# Designing an antibody against ribosomal protein uL18

A tyrosine on a beta strand of large ribosomal subunit protein uL18 offers a binder both a flat ring and a hydroxyl group. Around it lie neighboring strands, helices and an acidic loop, and this surface is the target of an antibody Fv. The structures and binding outcomes here all come from a model; none is measured.

Target sequence: MARKGREQMRKIRHKRVRKGVAGTAERPRLCVYRSLRHIIVQAIDDDAGVTLAYASSLEEDVNGGGAVIGAKEIGKRIAERLKEKGITQVVFDRGGYRYAGRVAALANSAREGGLQF

Starting Fv: VH: QVQLVQSGGEVKKPGASVKVSCKASGYEFLFGWLSWVRQAPGQGLEWMGWIQPIPVSTKYAQKVQGRVSMTIDTHTSTANMELRSLRSDDTAVYYCAKLIVPDPKKKSTEPKWVWGQGTTVTVSS VL: DVVMTQSPLSLPVTLGQPASISCRSSQSLLDSRGNSRLSWFQQRPGQSPRRLIYKASNRDSGVPDRFSGSGSGTDFTLKISRVEAEDVGVYYCMQISNGIATFGGGTKVEIK

Predicted starting complex, target first:
Amino acid sequence: MARKGREQMRKIRHKRVRKGVAGTAERPRLCVYRSLRHIIVQAIDDDAGVTLAYASSLEEDVNGGGAVIGAKEIGKRIAERLKEKGITQVVFDRGGYRYAGRVAALANSAREGGLQF
Amino acid sequence: QVQLVQSGGEVKKPGASVKVSCKASGYEFLFGWLSWVRQAPGQGLEWMGWIQPIPVSTKYAQKVQGRVSMTIDTHTSTANMELRSLRSDDTAVYYCAKLIVPDPKKKSTEPKWVWGQGTTVTVSS
Amino acid sequence: DVVMTQSPLSLPVTLGQPASISCRSSQSLLDSRGNSRLSWFQQRPGQSPRRLIYKASNRDSGVPDRFSGSGSGTDFTLKISRVEAEDVGVYYCMQISNGIATFGGGTKVEIK
């Protein structure tokens, strides 16, 4: 049991969520990754094995970095980038993280930006 | 431009393992999937699997399931493919390949498909 | 798994003449947006493959316009309108379905 850390347990949870969540070209999977310093989101077509768009706190001009303010910014950016591609419908994948804090901030900002999920 | 540079060729005995590395230039390495494809001498291309760098996720071809491990070192932007319990029919050129997701701040460009130069693995008694 | 069948296996062609390569899948490759998840790759002797065509009919950047792809669903064709010496090599179709990729067996194009 001591051999499984927080990241390993997150990976186990994410595998379980993934079984019920898959993205397509029309309705991609909005997949979240976060670390202590960063938050990242990708819009994924799982059938074709491609990322259609991404947004990340590693990008220039993300106020607040990987914190809640930064999460709101990347939620806005991913919504804009997907709408430029004619995509407004997504399936949200919280990446095995709890739906709270930075993850919730990202999701709410993406909805405010016009994504439906 | 994004390039994939692979480790050098190797000669192995049956039953050994081999690790082929694939180092990416460019930050787009983190997004999308990287695939491993092999080609036995005089044969066609055979897909071995994909790895998503972040969050880490893998999918392996049935033929190599149980003998293959694909990993990512995000610090060094390096993908690794390890094939265990080698057999003579694992002799092949091994390629990494990726559909590169462009920088989102640049005007819309089509994703580019990039292949490594290939790594020859020879398995002989 | 999706089975990809290419024909012919070998295609000797006279310089300047057209070439046509067929690829058939055991399942429809149409996605939810109506695009076929079919790519064509070229592998010249001693080189890594390169993509020529994606989504059945879209030429990749830098690919000469003598290459064209057609077809939808299960039946696909790659055409070279006038074969040049540099077109010698093996051509592969590839599909992706449920995140699993499968290549066709390849078609060797050579100058007669």
């Amino acid at each position: 049991m001591a051999r499984k850390g927080r990241e390993q347990m997150r990976k186990i949870r994410h595998k379980r969520v993934r079984k019920g969540v898959a993205g397509t070209a029309e309705r991609p999977r909005l997949c979240v990754y976060r670390s202590l310093r960063h938050i990242i989101v990708q819009a994924i077509d799982d059938d074709a094995g491609v990322t259609l768009a991404y947004a990340s706190s590693l990008e220039e001009d993300v106020n607040g970095g990987g914190a809640v303010i930064g999460a709101k910014e990347i939620g806005k950016r991913i919504a804009e980038r997907l709408k430029e591609k004619g995509i407004t419908q997504v399936v949200f994948d919280r990446g095995g993280y709890r739906y709270a804090g930075r993850v919730a901030a990202l999701a709410n900002s993406a909805r405010e930006g016009g994504l439906q999920f | 431009q994004v390039q994939l540079v692979q480790s050098g060729g190797e000669v192995k005995k049956p039953g050994a393992s081999v690790k082929v590395s694939c180092k990416a230039s460019g930050y787009e390495f983190l997004f999308g999937w990287l695939s491993w494809v092999r080609q036995a001498p005089g044969q066609g291309l055979e897909w071995m699997g994909w790895i998503q760098p972040i969050p880490v996720s893998t999918k392996y071809a049935q033929k190599v399931q149980g003998r293959v491990s694909m990993t990512i070192d995000t610090h060094t932007s390096t993908a690794n493919m390890e094939l265990r319990s080698l057999r003579s029919d694992d002799t092949a050129v091994y390629y990494c390949a990726k559909l590169i997701v462009p920088d989102p701040k640049k005007k819309s460009t089509e994703p580019k498909w990039v292949w490594g130069q290939g790594t020859t693995v020879t398995v002989s008694s | 798994d999706v089975v990809m069948t290419q024909s012919p296996l070998s295609l000797p062609v006279t310089l300047g003449q057209p070439a046509s390569i067929s690829c058939r899948s055991s399942q429809s490759l149409l996605d939810s947006r109506g695009n076929s998840r079919l790519s064509w790759f070229q592998q010249r002797p001693g080189q890594s493959p390169r993509r020529l065509i994606y989504k059945a009919s879209n030429r990749d950047s830098g690919v000469p316009d003598r290459f064209s792809g057609s077809g939808s669903g299960t039946d696909f064709t790659l055409k070279i309108s006038r074969v040049e010496a540099e077109d010698v090599g093996v051509y592969y179709c590839m599909q992706i379905s449920n995140g699993i990729a499968t290549f066709g067996g390849g078609t060797k194009v050579e100058i007669k």

Numbering is sequential along each chain. Binder residues are marked heavy or light, and unmarked residues are the target's. Each design is compared with its parent, the best design so far.

Initially, heavy CDR-H1 and CDR-H2 cover the strands around I40, Q42 and I44, while CDR-H3 reaches V50, T51 and Y54. The light chain meets A25, E26 and the loop from D46 to A48.

## Heavy D103->V, light S97->L

What comes of making these two polar residues hydrophobic? The pair is predicted to destabilize the complex. Heavy 103 in CDR-H3 still only grazes Y54, as light 97 in CDR-L3 does D47, so neither finds much to bury. Hydrogen bonds from light S32 to E26 and light G99 to D46 disappear, which may explain the loss.

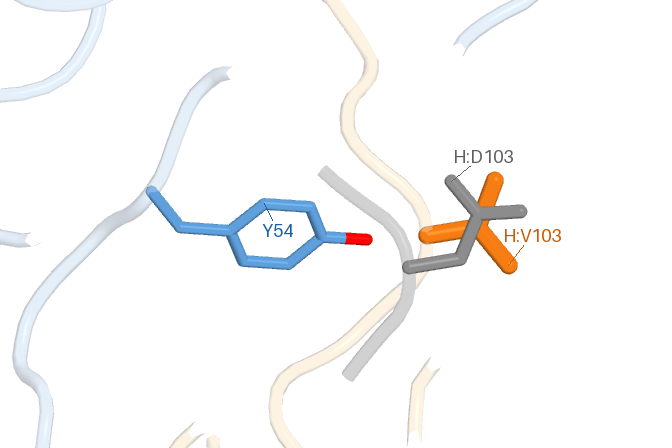
Heavy D103->V beside Y54, with the old side chain gray, the new one orange and target residues blue. Throughout, dashed lines are the polar contacts of just the one model drawn; the text counts only contacts that most of the models share.

## Heavy F31->I and P104->G, light S32->L and G99->Y

How does shifting bulk from the heavy chain to the light fare? It comes out behind in the prediction. Heavy I31 misses I40 and S56, and heavy G104 gives up proline's packing against Y54 and R81. Light L32 trades a hydrogen bond to E26 for contact with T24. Light Y99 hydrogen-bonds to D46, but glycine's backbone bonds to the acidic loop are gone.

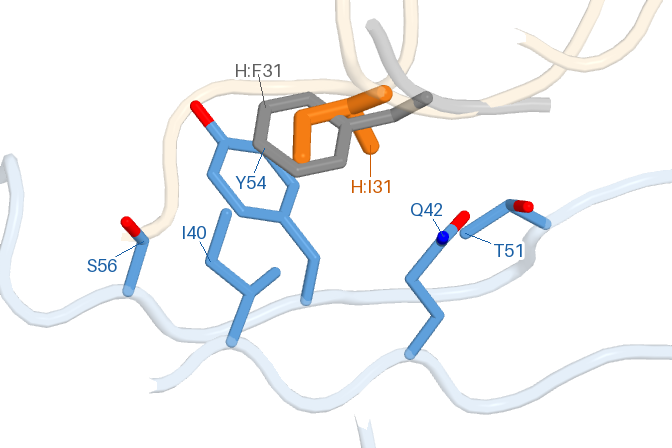
Heavy F31->I with I40, Q42, T51, Y54 and S56.

## Heavy Y27->H and F31->N, light S32->R and G99->S

What does a more polar set do? It is predicted to be severely damaging. Heavy N31 retains only Y54 from the patch phenylalanine covered, and heavy H27 makes no lasting contact. Light R32 still bonds to E26, but light S99 holds D46 without D47. Uncovering I40 and Q42 is a plausible cost, though not an isolated one.

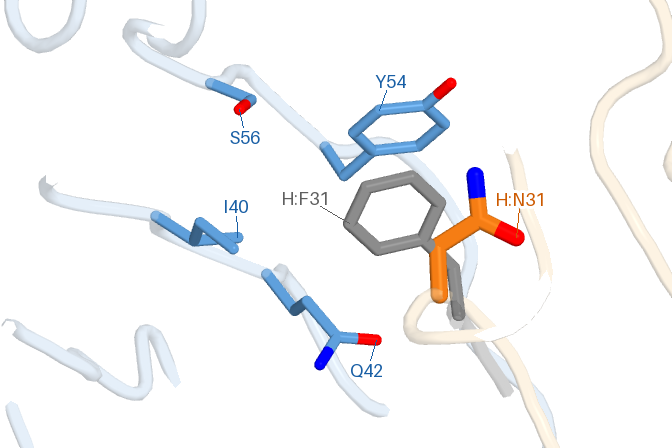
Heavy F31->N with I40, Q42, Y54 and S56.

## Heavy Y27->H, L30->M and F31->R, light G99->R

How does a design with two new arginines compare? It is predicted to destabilize the complex. Heavy R31 touches only Y54, while heavy H27 and M30 offer little. Light R99 loses the backbone bonds to D46 and D47 and lies near R18, where like charges probably repel.

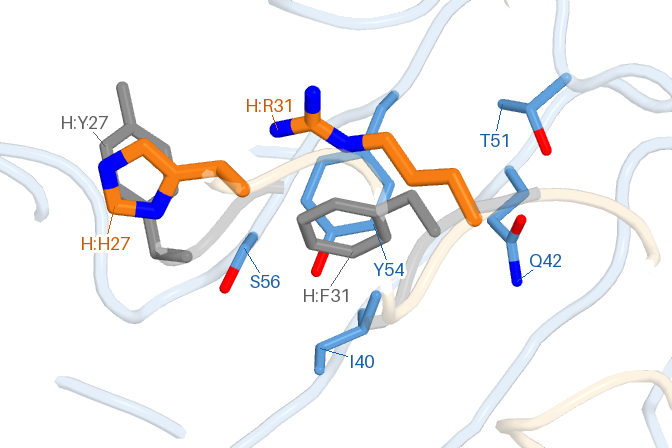
Heavy F31->R and Y27->H, shown with I40, Q42, Y54 and S56.

## Heavy P104->M and K105->Y, light R37->G and S97->D

What follows from reworking CDR-H3 and both light loops together? The design comes out behind in the prediction. The binder settles differently, with heavy M104 against T51 and Y54, and heavy Y105 against Y54 and R81. However, heavy V101 loses its packing, light G37 cannot make arginine's salt bridge to D47, and light D97 finds no partner. The new contacts may merely replace old ones.

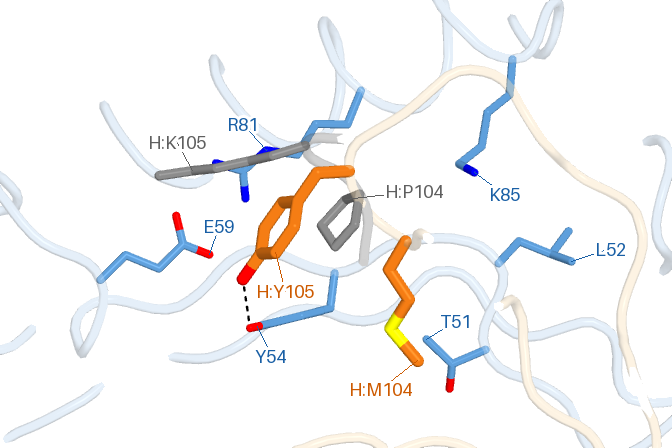
Heavy P104->M and K105->Y near T51, Y54 and R81, with the old binder laid onto the new pose.

## Heavy Q52->F and L99->E

What happens when CDR-H2 gains a ring and CDR-H3 an acid? The pair is predicted to be tolerated, with no clear gain. Heavy F52 rests against Q42 and I44, which glutamine only brushed. Heavy E99 keeps V50 and hydrogen-bonds to the side chain and backbone of T51. Lost contacts, including heavy G32's bond to T51, may offset this.

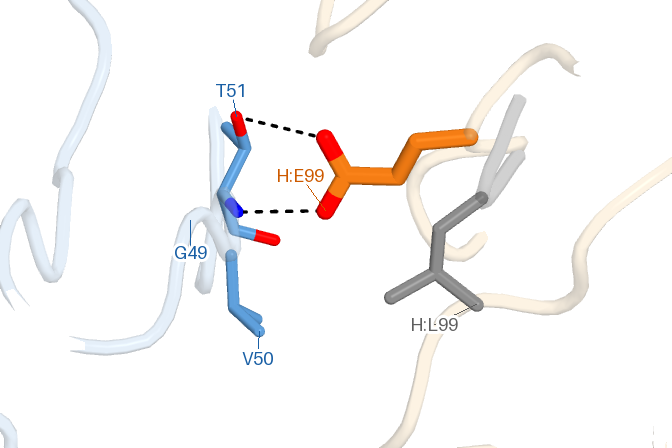
Heavy L99->E with G49, V50 and T51.

## Heavy W33->S, light R33->M

Do these two large side chains matter? The prediction is essentially unchanged. Heavy S33 exchanges tryptophan's packing against I44, G49 and V50 for a hydrogen bond to the G49 backbone. Light M33 covers A25 and E26 as arginine did, suggesting that this contact needs length more than charge.

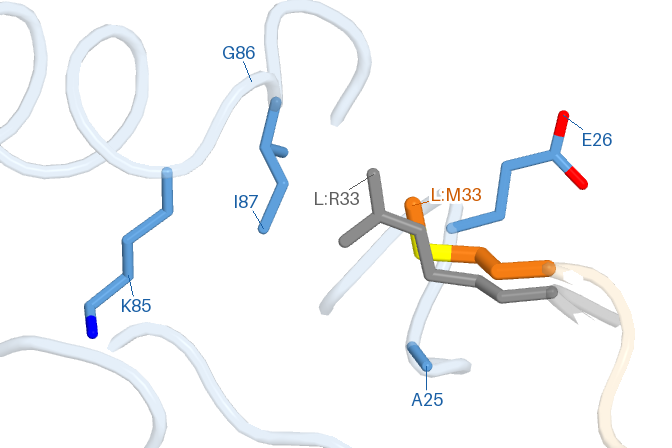
Light R33->M with A25, E26 and K85.

## Heavy V56->W and P104->W, light R33->F and R37->Y

What is the effect of four new aromatic rings? They are predicted to destabilize the complex greatly. The model cannot place the binder reliably, so no new contacts can be read. Crowding is possible, as is a cost from removing light R37's salt bridge, but no single mutation can be blamed.

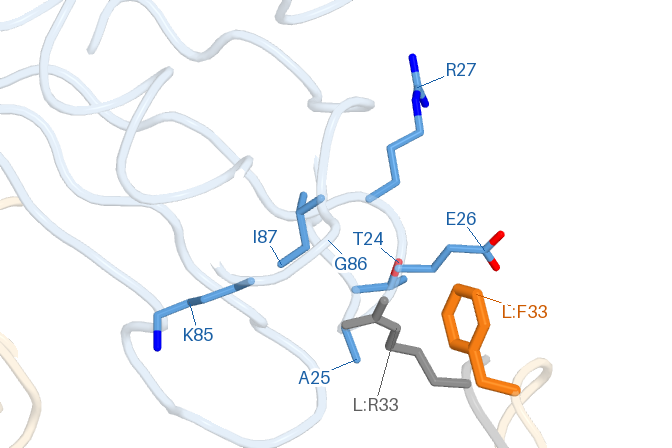
Light R33->F laid onto the parent's pose, near A25, E26 and K85.

## Heavy F31->I and L99->E

How do these previously tried mutations behave as a pair? They come out ahead in the prediction, and this design becomes the parent. Heavy I31 covers I40, Q42 and Y54, while heavy E99 again bonds to T51, whose hydroxyl and backbone suit a carboxylate. Heavy Q52 also gains a hydrogen bond to R29. Neither mutation is tested alone, so the credit is shared.

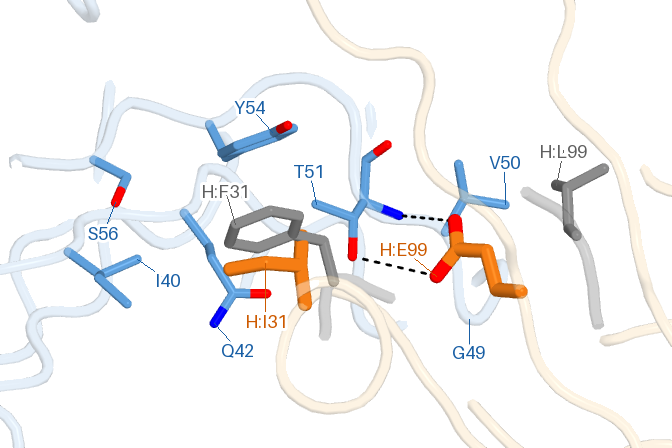
Heavy F31->I and L99->E with I40, Q42, V50, T51 and Y54.

## Heavy P55->F, light R33->L

How does the new parent take these hydrophobic replacements? They are predicted to be damaging. Heavy F55 in CDR-H2 gains V32 and I44 but leaves Y33, and heavy Q52's bond to R29 breaks. Light L33 keeps A25 but loses E26 and arginine's hydrogen bond to the K85 backbone, which leucine's side chain cannot supply.

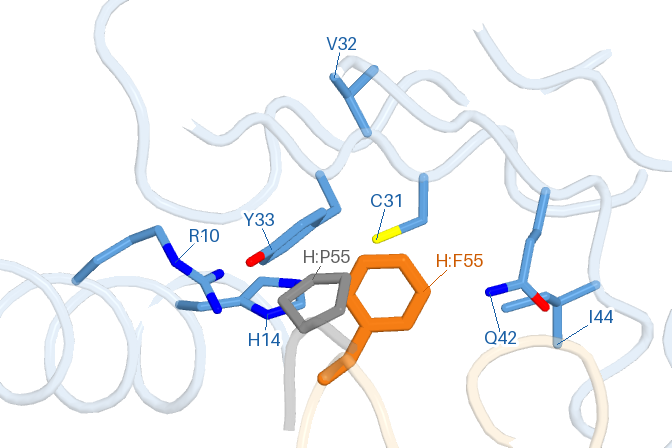
Heavy P55->F with H14, C31, V32, Y33 and I44.

## Heavy Q52->F, I54->M and P55->T, light I96->V

What does a broader remodeling of CDR-H2 bring? It is predicted to stabilize the complex, and all four mutations pass into the new parent. Heavy M54 spreads across C31, V32, Y33, I40 and Q42, while heavy F52 covers Q42 and I44. Heavy T55 keeps H14, light V96 keeps A48, and heavy L30 gains Y33 and Q42. Fuller coverage of these largely nonpolar strands is the likely benefit.

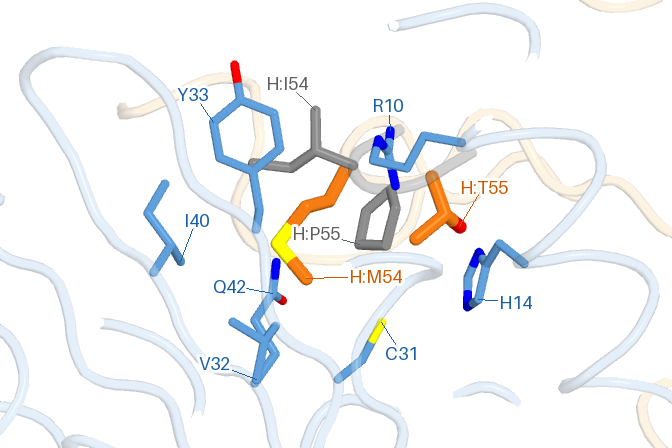
Heavy I54->M and P55->T with H14, C31, V32, Y33, I40 and Q42.

## Light R37->M and G99->R

What if the light chain's positive charge moves from CDR-L1 to CDR-L3? The design comes out behind in the prediction. Light R99 keeps the backbone bond to D47 and lies against D46 and D47, but forms no salt bridge. Light M37 hardly reaches A48, so the swap may sacrifice packing without a charge pair in return.

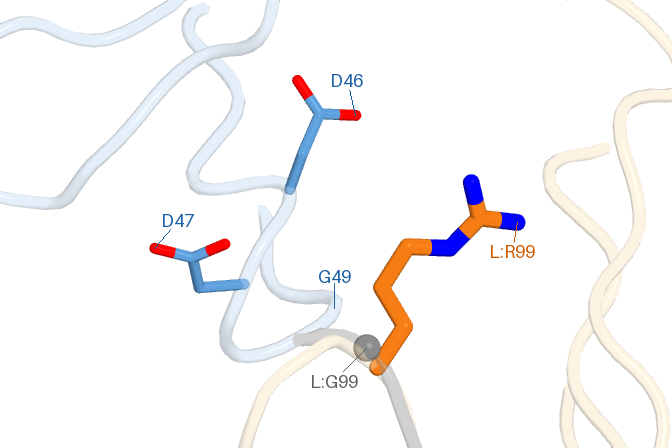
Light G99->R with D46, D47 and G49.

## Heavy E99->D and P104->V, light S97->N and G99->S

Do these modest changes in size register? They are predicted to be tolerated, and the parent stays. The shorter heavy D99 loses its bonds to T51, but heavy W33 gains one there and light S99 adds one to D46, perhaps compensating. Heavy V104 still meets R81, and light N97 remains peripheral.

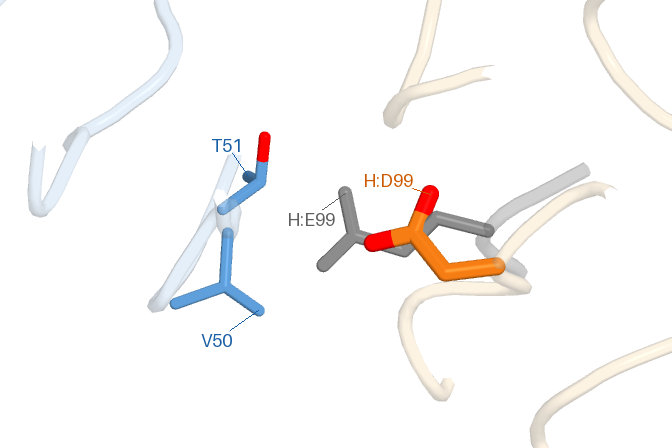
Heavy E99->D with V50 and T51.

## Heavy W33->F, light S97->N

What difference do a smaller ring and an amide make? The design comes out level in the prediction and is not carried forward. Heavy F33 covers I44, G49 and V50 just as tryptophan does, and light N97 only skims D47. Heavy E99 loses its bond to the T51 side chain without evident cost.

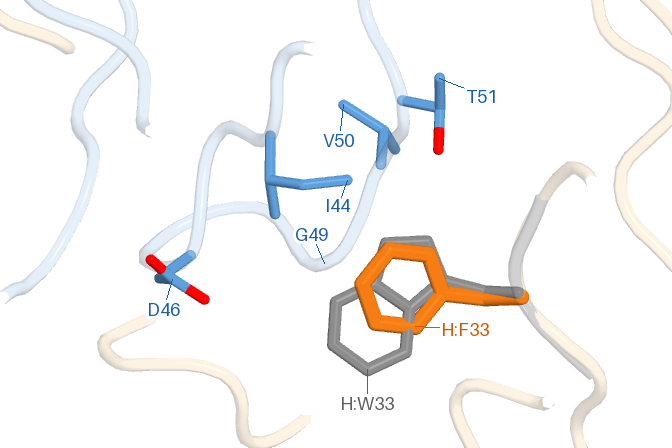
Heavy W33->F with I44, G49, V50 and T51.

## Heavy G32->M and M54->I, light S32->K and R33->L

How does this set, which includes a reversion, perform? It is predicted to be highly damaging. The binder repositions: heavy M32 meets T51 and Y54 but loses glycine's backbone bond to Q42, and heavy I54 retains only Y33 of methionine's patch. Light L33 loses K85, while light K32 gains a salt bridge to E26. A side chain at heavy 32 may push CDR-H1 off its strand.

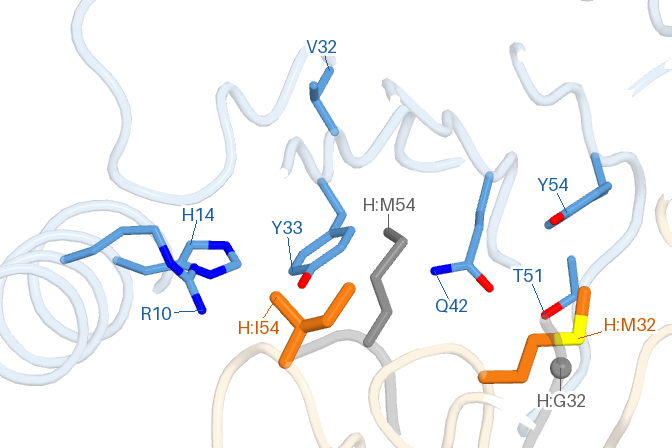
Heavy M54->I and G32->M with V32, Y33, Q42, T51 and Y54.

## Heavy W33->A, F52->R, E99->L and V101->L

What results from changing all three heavy loops at once? The prediction puts this design behind the parent. Heavy A33 loses touch with the target, and heavy L99 keeps V50 without bonding to T51. Heavy R52 bonds to G49 and T51 but leaves Q42, and heavy L101 adds A53. These gains apparently fail to cover the combined losses.

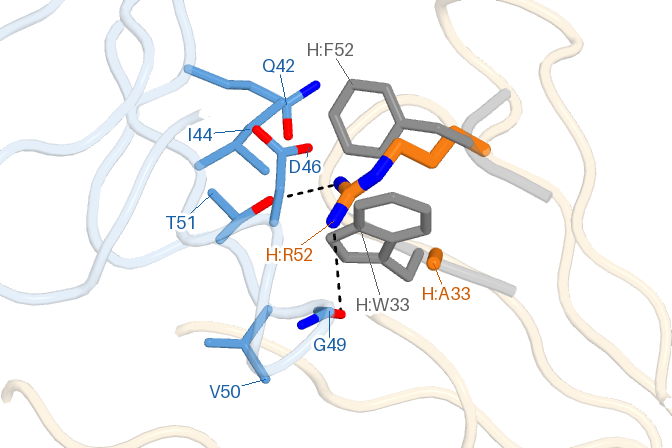
Heavy F52->R and W33->A with Q42, I44, G49, V50 and T51.

## Heavy I31->T, E99->R and K106->E, light S32->I

What does a set with two charge reversals do? It is predicted to destabilize the complex sharply. Heavy R99 abandons V50 and T51 for the A48 backbone, and light R33 loses A25 and K85. Heavy T31 keeps Q42 and Y54, light I32 touches E26, and heavy E106 stays clear of the target. A poor fit for arginine beside T51 is a plausible cause, but it is not isolated.

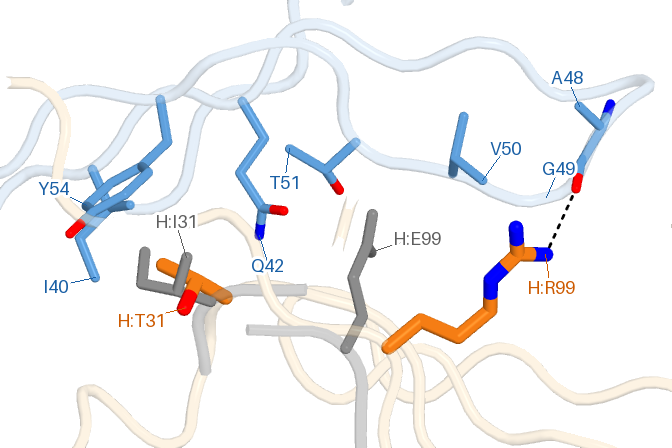
Heavy E99->R and I31->T with Q42, A48, V50, T51 and Y54.

## What this target wants

The best design carries heavy F31->I, Q52->F, I54->M, P55->T and L99->E, plus light I96->V. It comes out far ahead of the start in the prediction, with a confidently modelled interface.

Final Fv: VH: QVQLVQSGGEVKKPGASVKVSCKASGYEFLIGWLSWVRQAPGQGLEWMGWIFPMTVSTKYAQKVQGRVSMTIDTHTSTANMELRSLRSDDTAVYYCAKEIVPDPKKKSTEPKWVWGQGTTVTVSS VL: DVVMTQSPLSLPVTLGQPASISCRSSQSLLDSRGNSRLSWFQQRPGQSPRRLIYKASNRDSGVPDRFSGSGSGTDFTLKISRVEAEDVGVYYCMQVSNGIATFGGGTKVEIK

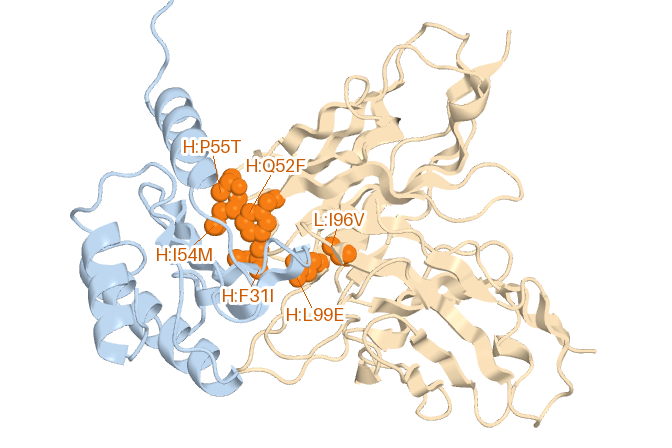
The final complex, with the target pale blue, the binder pale orange and side chains that differ from the start as orange spheres.

The predictions favor hydrophobic coverage of the target's strands: heavy L30 and I31 across Y33, I40, Q42 and Y54, heavy F52 against I44, and flexible heavy M54 over C31 to Y33. Heavy G32 holds Q42 through its backbone. Heavy E99 has the length to bond to T51, although aspartate is tolerated alongside other changes, and heavy V101 covers T51 and Y54. Heavy 33 appears permissive, accepting phenylalanine or serine.

On the light chain, the predictions favor a long side chain at light 33 against A25 and E26, light R37 and V96 against A48, and backbone bonds from light N98 and G99 to D47.

They disfavor designs with polar residues at heavy 31, bulk at heavy 32 or light 99, arginine at heavy 99, or several new aromatic rings at once. Because every mutation is tested in company, these preferences remain inferences about combinations.